Designing a nanobody against MutH

The target is the DNA mismatch repair protein MutH from Buchnera aphidicola.

Target sequence: MCVFCEKKLFMHAIGLSGYSIREIVSSLDQPVSNSLVRNKGFVGKILELILGVNVLHGYKCIDFPSLGIELKSIPINSSGYPLEPTFICNIPLKNNSLNITWNNSYFYRKIKKILWIPIIGNRVVSFLDKIVGEAFIWTMSSVQEKILKKDWEEFMDLIIIGKVEYISSKHGQVLQVKKKCKNKHVCIKFINYNGCVKFTNPRAFYFRKSFTWSLLNLSK

Starting nanobody, numbered sequentially like the target: QVQLVESGGGLVQAGGSLRLSCAVSGRTKRLVRFGWFRQAPGKEREFVAGINQMFRETYVADSAKGRFTISRDNAKNSVYLQMDSLKPEDTALYYCAASSKASIGGLIDEGKYAYWGQGTQVTVSS

Modelled complex:
Amino acid sequence: MCVFCEKKLFMHAIGLSGYSIREIVSSLDQPVSNSLVRNKGFVGKILELILGVNVLHGYKCIDFPSLGIELKSIPINSSGYPLEPTFICNIPLKNNSLNITWNNSYFYRKIKKILWIPIIGNRVVSFLDKIVGEAFIWTMSSVQEKILKKDWEEFMDLIIIGKVEYISSKHGQVLQVKKKCKNKHVCIKFINYNGCVKFTNPRAFYFRKSFTWSLLNLSK
Amino acid sequence: QVQLVESGGGLVQAGGSLRLSCAVSGRTKRLVRFGWFRQAPGKEREFVAGINQMFRETYVADSAKGRFTISRDNAKNSVYLQMDSLKPEDTALYYCAASSKASIGGLIDEGKYAYWGQGTQVTVSS
């Protein structure tokens, strides 16, 4: 991993502060389709394109996976509060999760180092008129890791014993497990606590809005 | 539409300095990428220096590194190329170029520039 490349990515992300999504889209070398503009992942795609790897004189351009950095946008209102829980990653519900530990988990890899990019505009602001806020790099503090690990273990214990459908909004201090909103028609197999094969909707890990808000405040 | 007009060229002794200016007028879009290119007689046009306003990033070609500096004055709608320690091989017609596109890695590629000036001659005598 190149420390110079990480610093360059961060400084480029800072450079986006104050630009609207419309301005960023207009500045792309390639036009984006109208169908892409309406997609759920559009902001992430636009940010990857404007910050992405191109030929750059004098050195290799940045490749996010090779840097070990996750890029994540945070929709926030004008007061800086997150509009929704922050999606982190999908949860495998299949029958091979018994030997997953915190340190080797996909969840841990997805949050190990994150470049956060706030996107300012409440729900009534046209998507293209939302404004990019000031980016920051985040890694877990010792305190944050203890809380996140405890929550993750609580959820994974329920999943491993076949109680995924018993998970509610009451579980987890900073972490939530939720059904994915657009996948209510998707059914996946799991083995419930009675040993029966059942079907359920896919689940994902989210940060609670209050936890994401605490990250934004600490970056100030 | 957008017009770019270079000035500040001329004859100078080796080791001397010149400052090229590029006046930008007629803007209908925000211009964020600016470049200086040069063409010596019988040679291909080559990149000299560029600036990306969105990312606050500059790049200078190896042949001019440490001697040339690109800058922008948004208030005057101008782009400058400060050329120090000039050499006879710097003799060329210098062009200013600009684009509204900001993607990283487009500074050196003349195909990424939509607007071009007519050029200003720089001649460096020994």

All structures and binding outcomes here are computed predictions, and none has been measured in an assay.

1. What does Phe55→Leu/Gly111→Asn do to the starting nanobody? Phe55 in CDR2 lies against the target's His12, Leu16 and Ile50, while Gly111 in CDR3 makes no lasting contact. The pair is predicted to strengthen binding and becomes the baseline. Leu55 keeps His12 and Leu16 but leaves Ile50, and Asn111 stays clear of MutH. The binder's Met54 and Arg56 gain contacts, while Arg30 loses its salt bridge to target Glu23. Leucine may fit this helical surface more easily, though neither swap can take the credit alone.

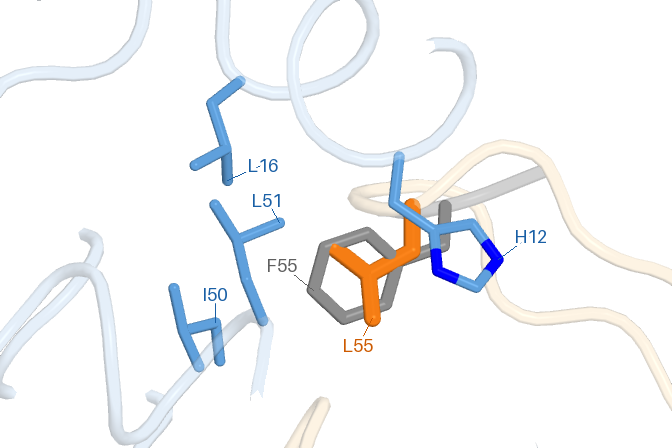
Phe55→Leu beside target His12, Leu16, Ile50 and Leu51, with the old side chain gray, the new one orange and target residues blue. Only one of the repeated predictions is pictured each time, with dashes for its possible hydrogen bonds; the text counts only contacts that most of the models share.

2. How does Ile104→Asn fare in CDR3, where the isoleucine rests against the target's His12 and Leu51? It comes out ahead in the prediction and is carried forward. Asn104 still touches Leu51, forms a backbone-to-backbone hydrogen bond with Ile50, and hydrogen-bonds to the backbones of Leu51 and Val55. Backbone groups at a helix end often lack partners, so a small polar residue probably suits this spot despite its hydrophobic neighbors.

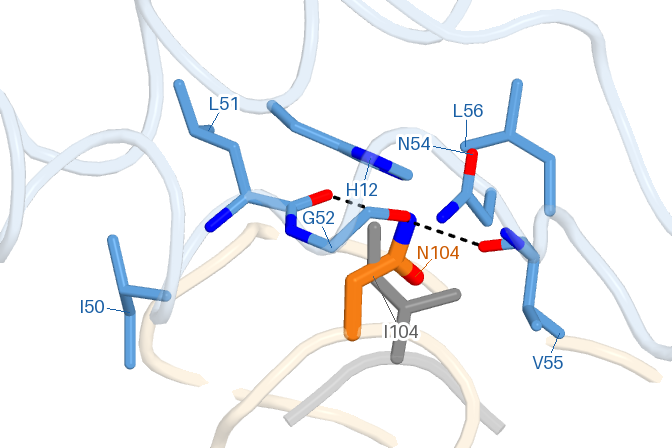
Ile104→Asn with target His12, Ile50, Leu51 and Val55.

3. Ser103 in CDR3 touches the target's Asp29 and hydrogen-bonds to its backbone, so what follows from Ser103→Arg? The design is a poorer predicted binder, and the baseline stays. Arg103 lies against Ile50 instead of pairing with Asp29, and the binder's Arg33 loses its own salt bridge to that aspartate. The long side chain seems unable to take over serine's close-range role.

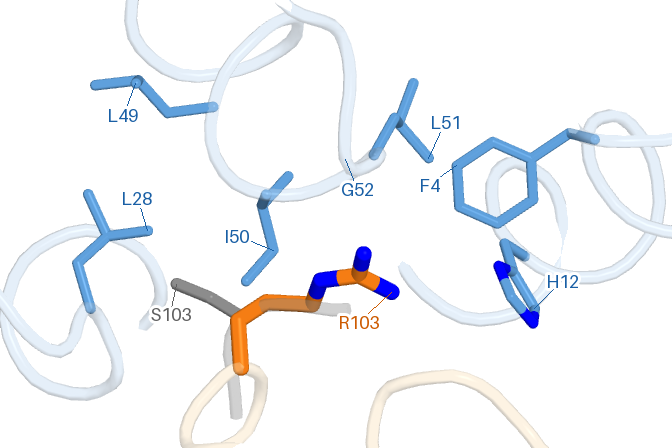
Ser103→Arg with target Leu28, Leu49, Ile50 and Leu51.

4. What happens with Gln53→Leu/Leu55→His in CDR2? Gln53 only grazes the target's Tyr19, and Leu55 contacts His12 and Leu16. This design falls far behind in the prediction and is dropped. Leu53 remains peripheral, while His55 keeps His12 and bonds to the Ile50 backbone but loses Leu16. The pose shifts, and the binder's Arg33, Lys101 and Ser103 lose contacts with Asp29. A polar ring may be a poor match for Leu16, although the two swaps cannot be separated.

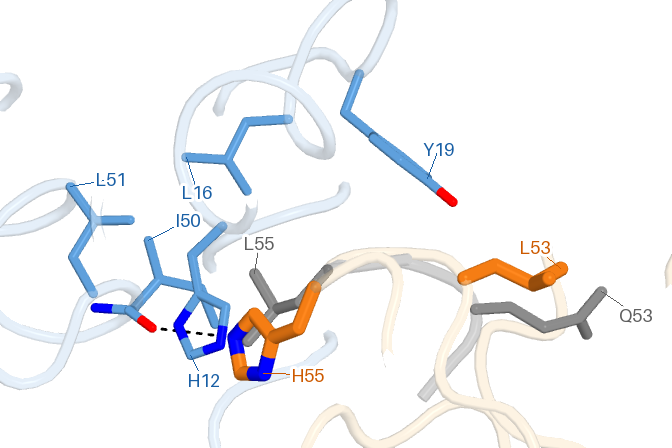
Gln53→Leu/Leu55→His with target His12, Leu16, Tyr19 and Ile50.

5. Tyr59 in CDR2 just brushes the target's His57, so what is the effect of Tyr59→Ala? The swap is predicted to weaken binding and is not kept. Ala59 has no steady partner, though the binder's Lys112 gains a salt bridge to Asp29. The ring's light contact may matter, or the tyrosine may help support its own loop.

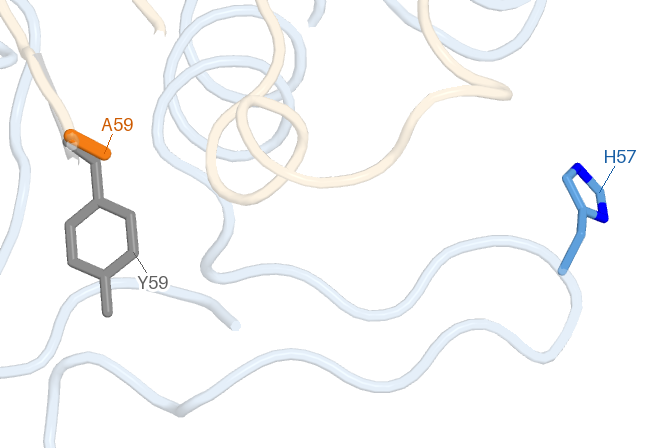
Tyr59→Ala with target His57.

6. Where does Gly105→Tyr lead, given that this CDR3 glycine only skims the target's Val55? It comes out behind the baseline in the prediction. Tyr105 finds no lasting contact, the binder's Arg33 and Lys101 lose their hold on Asp29, and Glu57 no longer lies against target His12. Glycine may allow a loop shape that a bulky residue disturbs.

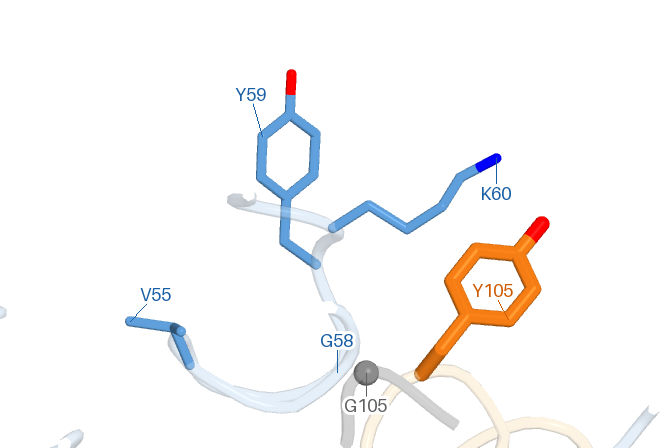
Gly105→Tyr with target Val55, Gly58, Tyr59 and Lys60.

7. What does Lys101→Gly change? This CDR3 lysine hydrogen-bonds to the backbone of the target's Ser26 and lies along Ser27 and Asp29. Predicted binding weakens, so the lysine stays. Gly101 makes only faint contact with Ser27, Leu28 and Asp29. Losing the side chain's reach and its hydrogen bond is the likely cost.

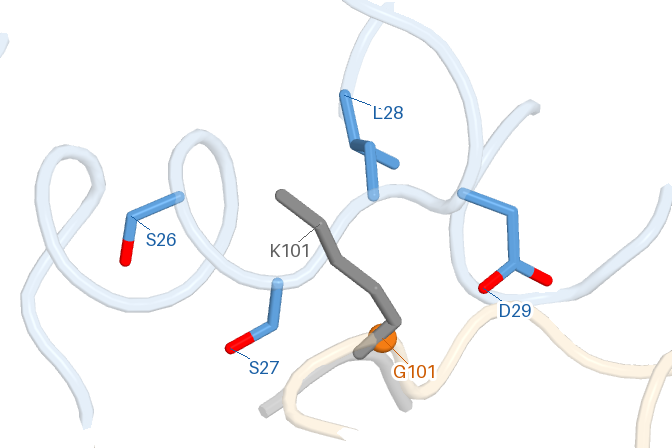
Lys101→Gly with target Ser26, Ser27, Leu28 and Asp29.

8. And Arg56→Leu/Lys101→His? Arg56 in CDR2 covers the target's Gly15, while Lys101 engages Ser26, Ser27 and Asp29. The result is a much poorer predicted binder and is discarded. The complex cannot be placed reliably, so no new contacts can be read. Histidine may lack lysine's reach, consistent with the glycine result, but the change at 56 could also be responsible.

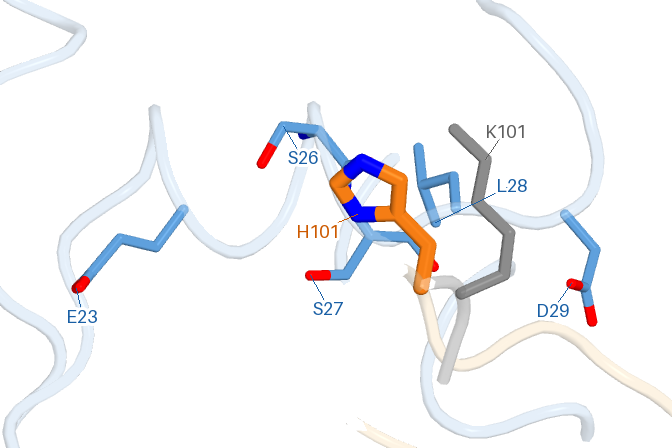
Lys101→His overlaid on the baseline pose, with target Glu23, Ser26, Ser27 and Asp29.

9. Val32 in CDR1 has no steady contact with MutH, so how does Val32→Leu compare? It is a better predicted binder and becomes the baseline. Leu32 just reaches the target's Tyr19 and Ser27. Its extra length may fill a small gap, although such light contacts explain the gain only in part.

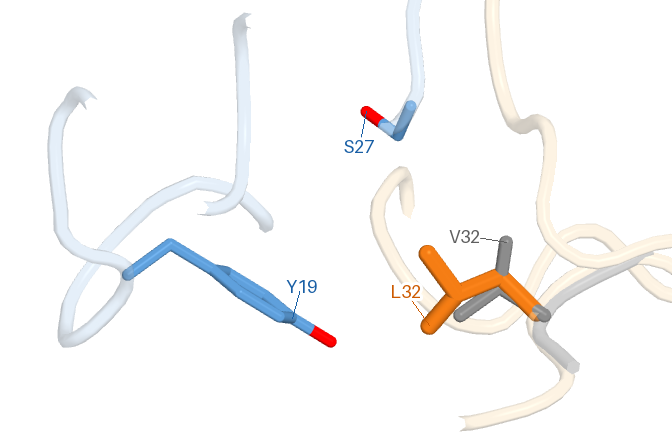
Val32→Leu with target Tyr19 and Ser27.

10. What comes of Leu55→Trp, at the position facing the target's His12 and Leu16? The swap is predicted to weaken binding greatly, and leucine is retained. No trustworthy pose emerges. Since this is the only change, position 55 is clearly sensitive, and the double ring is probably too large for the site.

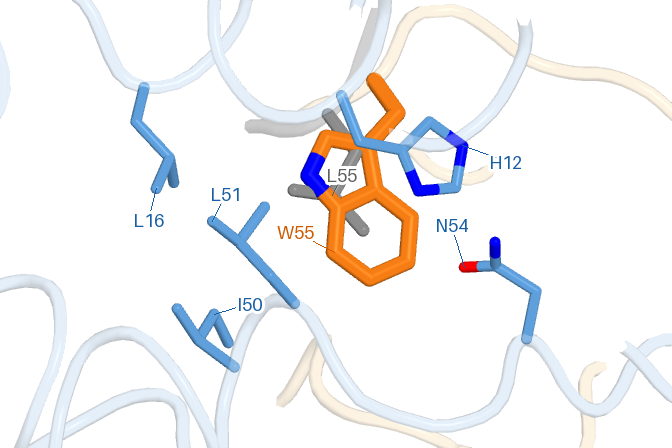
Leu55→Trp with target His12, Leu16, Ile50 and Leu51.

11. How does Glu57→Gln/Ser103→Lys turn out? Glu57 in CDR2 touches and hydrogen-bonds to the target's His12, and Ser103 bonds to the Asp29 backbone. The pair lands far behind in the prediction and is set aside. Its binding position is too uncertain to give contacts. Lysine may misfit at 103 as arginine seems to, but removing the charge at 57 may contribute too.

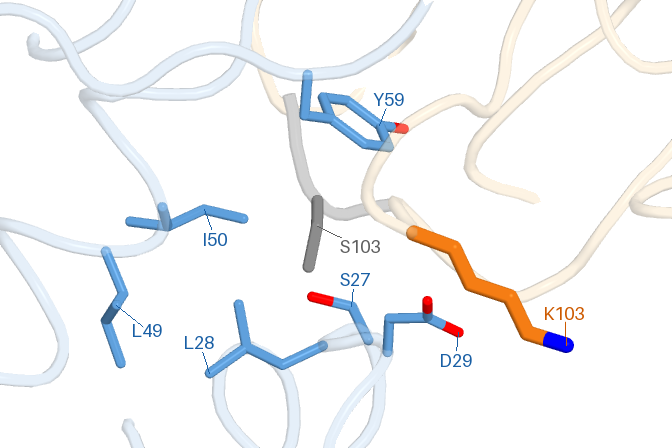
Ser103→Lys with target Ser27, Leu28, Asp29 and Ile50.

12. What about Ala114→Gln, at a CDR3 position with no regular target partner? Predicted binding is about the same, and the baseline stands. Gln114 also stays off MutH, so it probably has little to offer or disrupt. The binder's Ser103 gains a hydrogen bond to Asp29 without evident benefit.

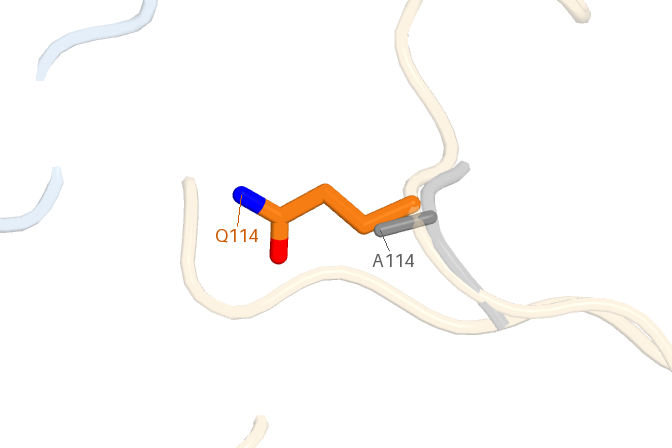
Ala114→Gln, with no target residue close enough to draw.

13. Gln53 lightly touches the target's Tyr19, so what does Gln53→Glu do? The prediction is essentially unchanged, and the swap is not adopted. Glu53 grazes Tyr19 in the same way, suggesting that this edge position tolerates a negative charge without using it.

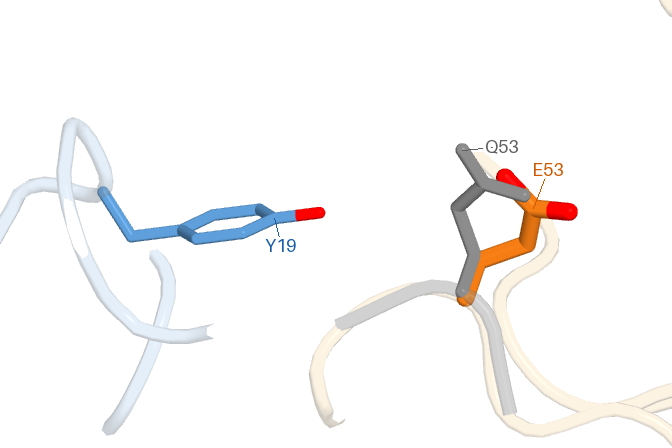
Gln53→Glu with target Tyr19.

14. What is the result of Arg30→Tyr in CDR1? In the current baseline, Arg30 again lies against the target's Glu23 and forms a salt bridge with it. The design is a far poorer predicted binder, so arginine stays. Tyr30 holds no steady contact, and the binder's Asn104 no longer rests against Leu51. A neutral ring cannot replace the charge pair, which probably helps secure this side of the interface.

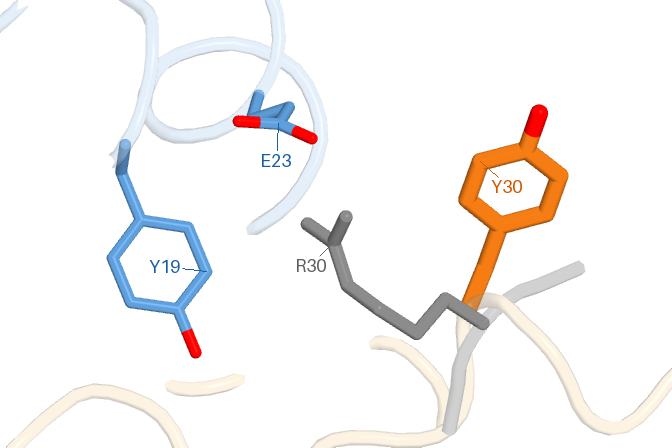
Arg30→Tyr with target Tyr19 and Glu23.

15. How does Leu32→Tyr/Leu55→Gly perform? Leu32 brushes the target's Tyr19 and Ser27, while Leu55 sits against His12 and Leu16. Together the swaps are predicted to weaken binding sharply and are not kept. Tyr32 makes fuller contact with Tyr19 and Ser27, and the binder's Asn104 picks up His12, but Gly55 only skims Met11, His12 and Gly15. Losing the hydrophobic contact with Leu16 plausibly outweighs the additions, though tyrosine is never tested alone.

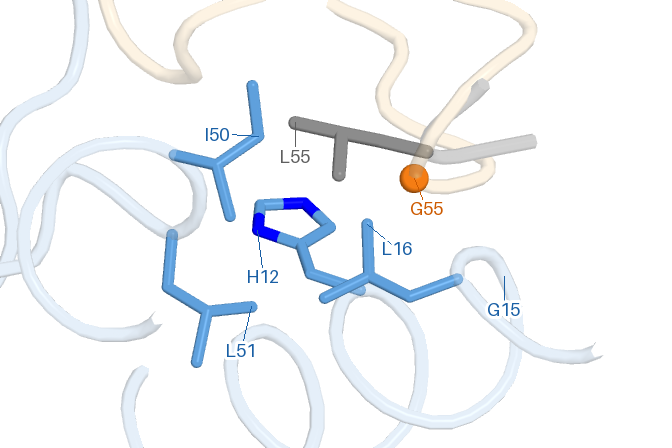
Leu55→Gly with target His12, Gly15, Leu16 and Ile50.

The best design overall is design 9, which carries Val32→Leu/Phe55→Leu/Ile104→Asn/Gly111→Asn. It is a far better predicted binder than the starting nanobody, and its interface is modelled with confidence.

Final sequence: QVQLVESGGGLVQAGGSLRLSCAVSGRTKRLLRFGWFRQAPGKEREFVAGINQMLRETYVADSAKGRFTISRDNAKNSVYLQMDSLKPEDTALYYCAASSKASNGGLIDENKYAYWGQGTQVTVSS

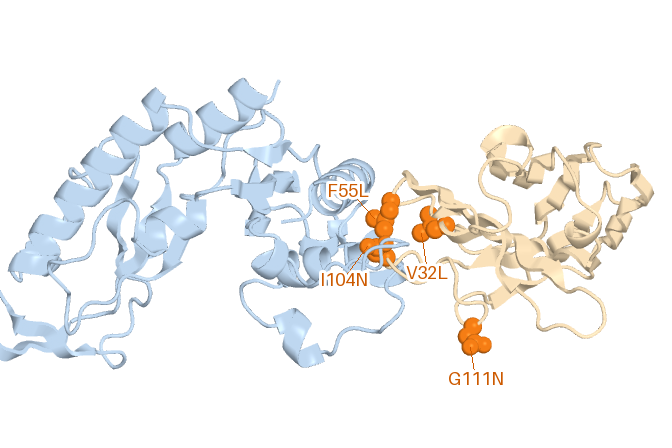
The final complex, with MutH pale blue, the nanobody pale orange and side chains that differ from the start as orange spheres.

Against MutH, the predictions favor a medium-sized hydrophobic side chain at binder position 55, facing target His12 and Leu16. Beside it, the untested Met54 spans target Leu16, Tyr19, Ile24, Ser27 and Ile50. They also favor backbone hydrogen bonding from binder Asn104 to target Ile50 and Leu51, from a small Ser103 to Asp29, and from a long Lys101 to Ser26. The target's acidic Glu23 and Asp29 pair with binder Arg30 and Arg33, and binder Glu57 bonds to His12. Leucine at 32, tyrosine at 59 and glycine at 105 are preferred to the alternatives tried, while 53 and 114 show some tolerance.

The predictions argue against tryptophan at 55, long basic residues at 103, bulk at 105, and stripping away the side chains of Arg30, Tyr59 or Lys101. Histidine and glycine at 55 also look unfavorable, though each appears only alongside another swap.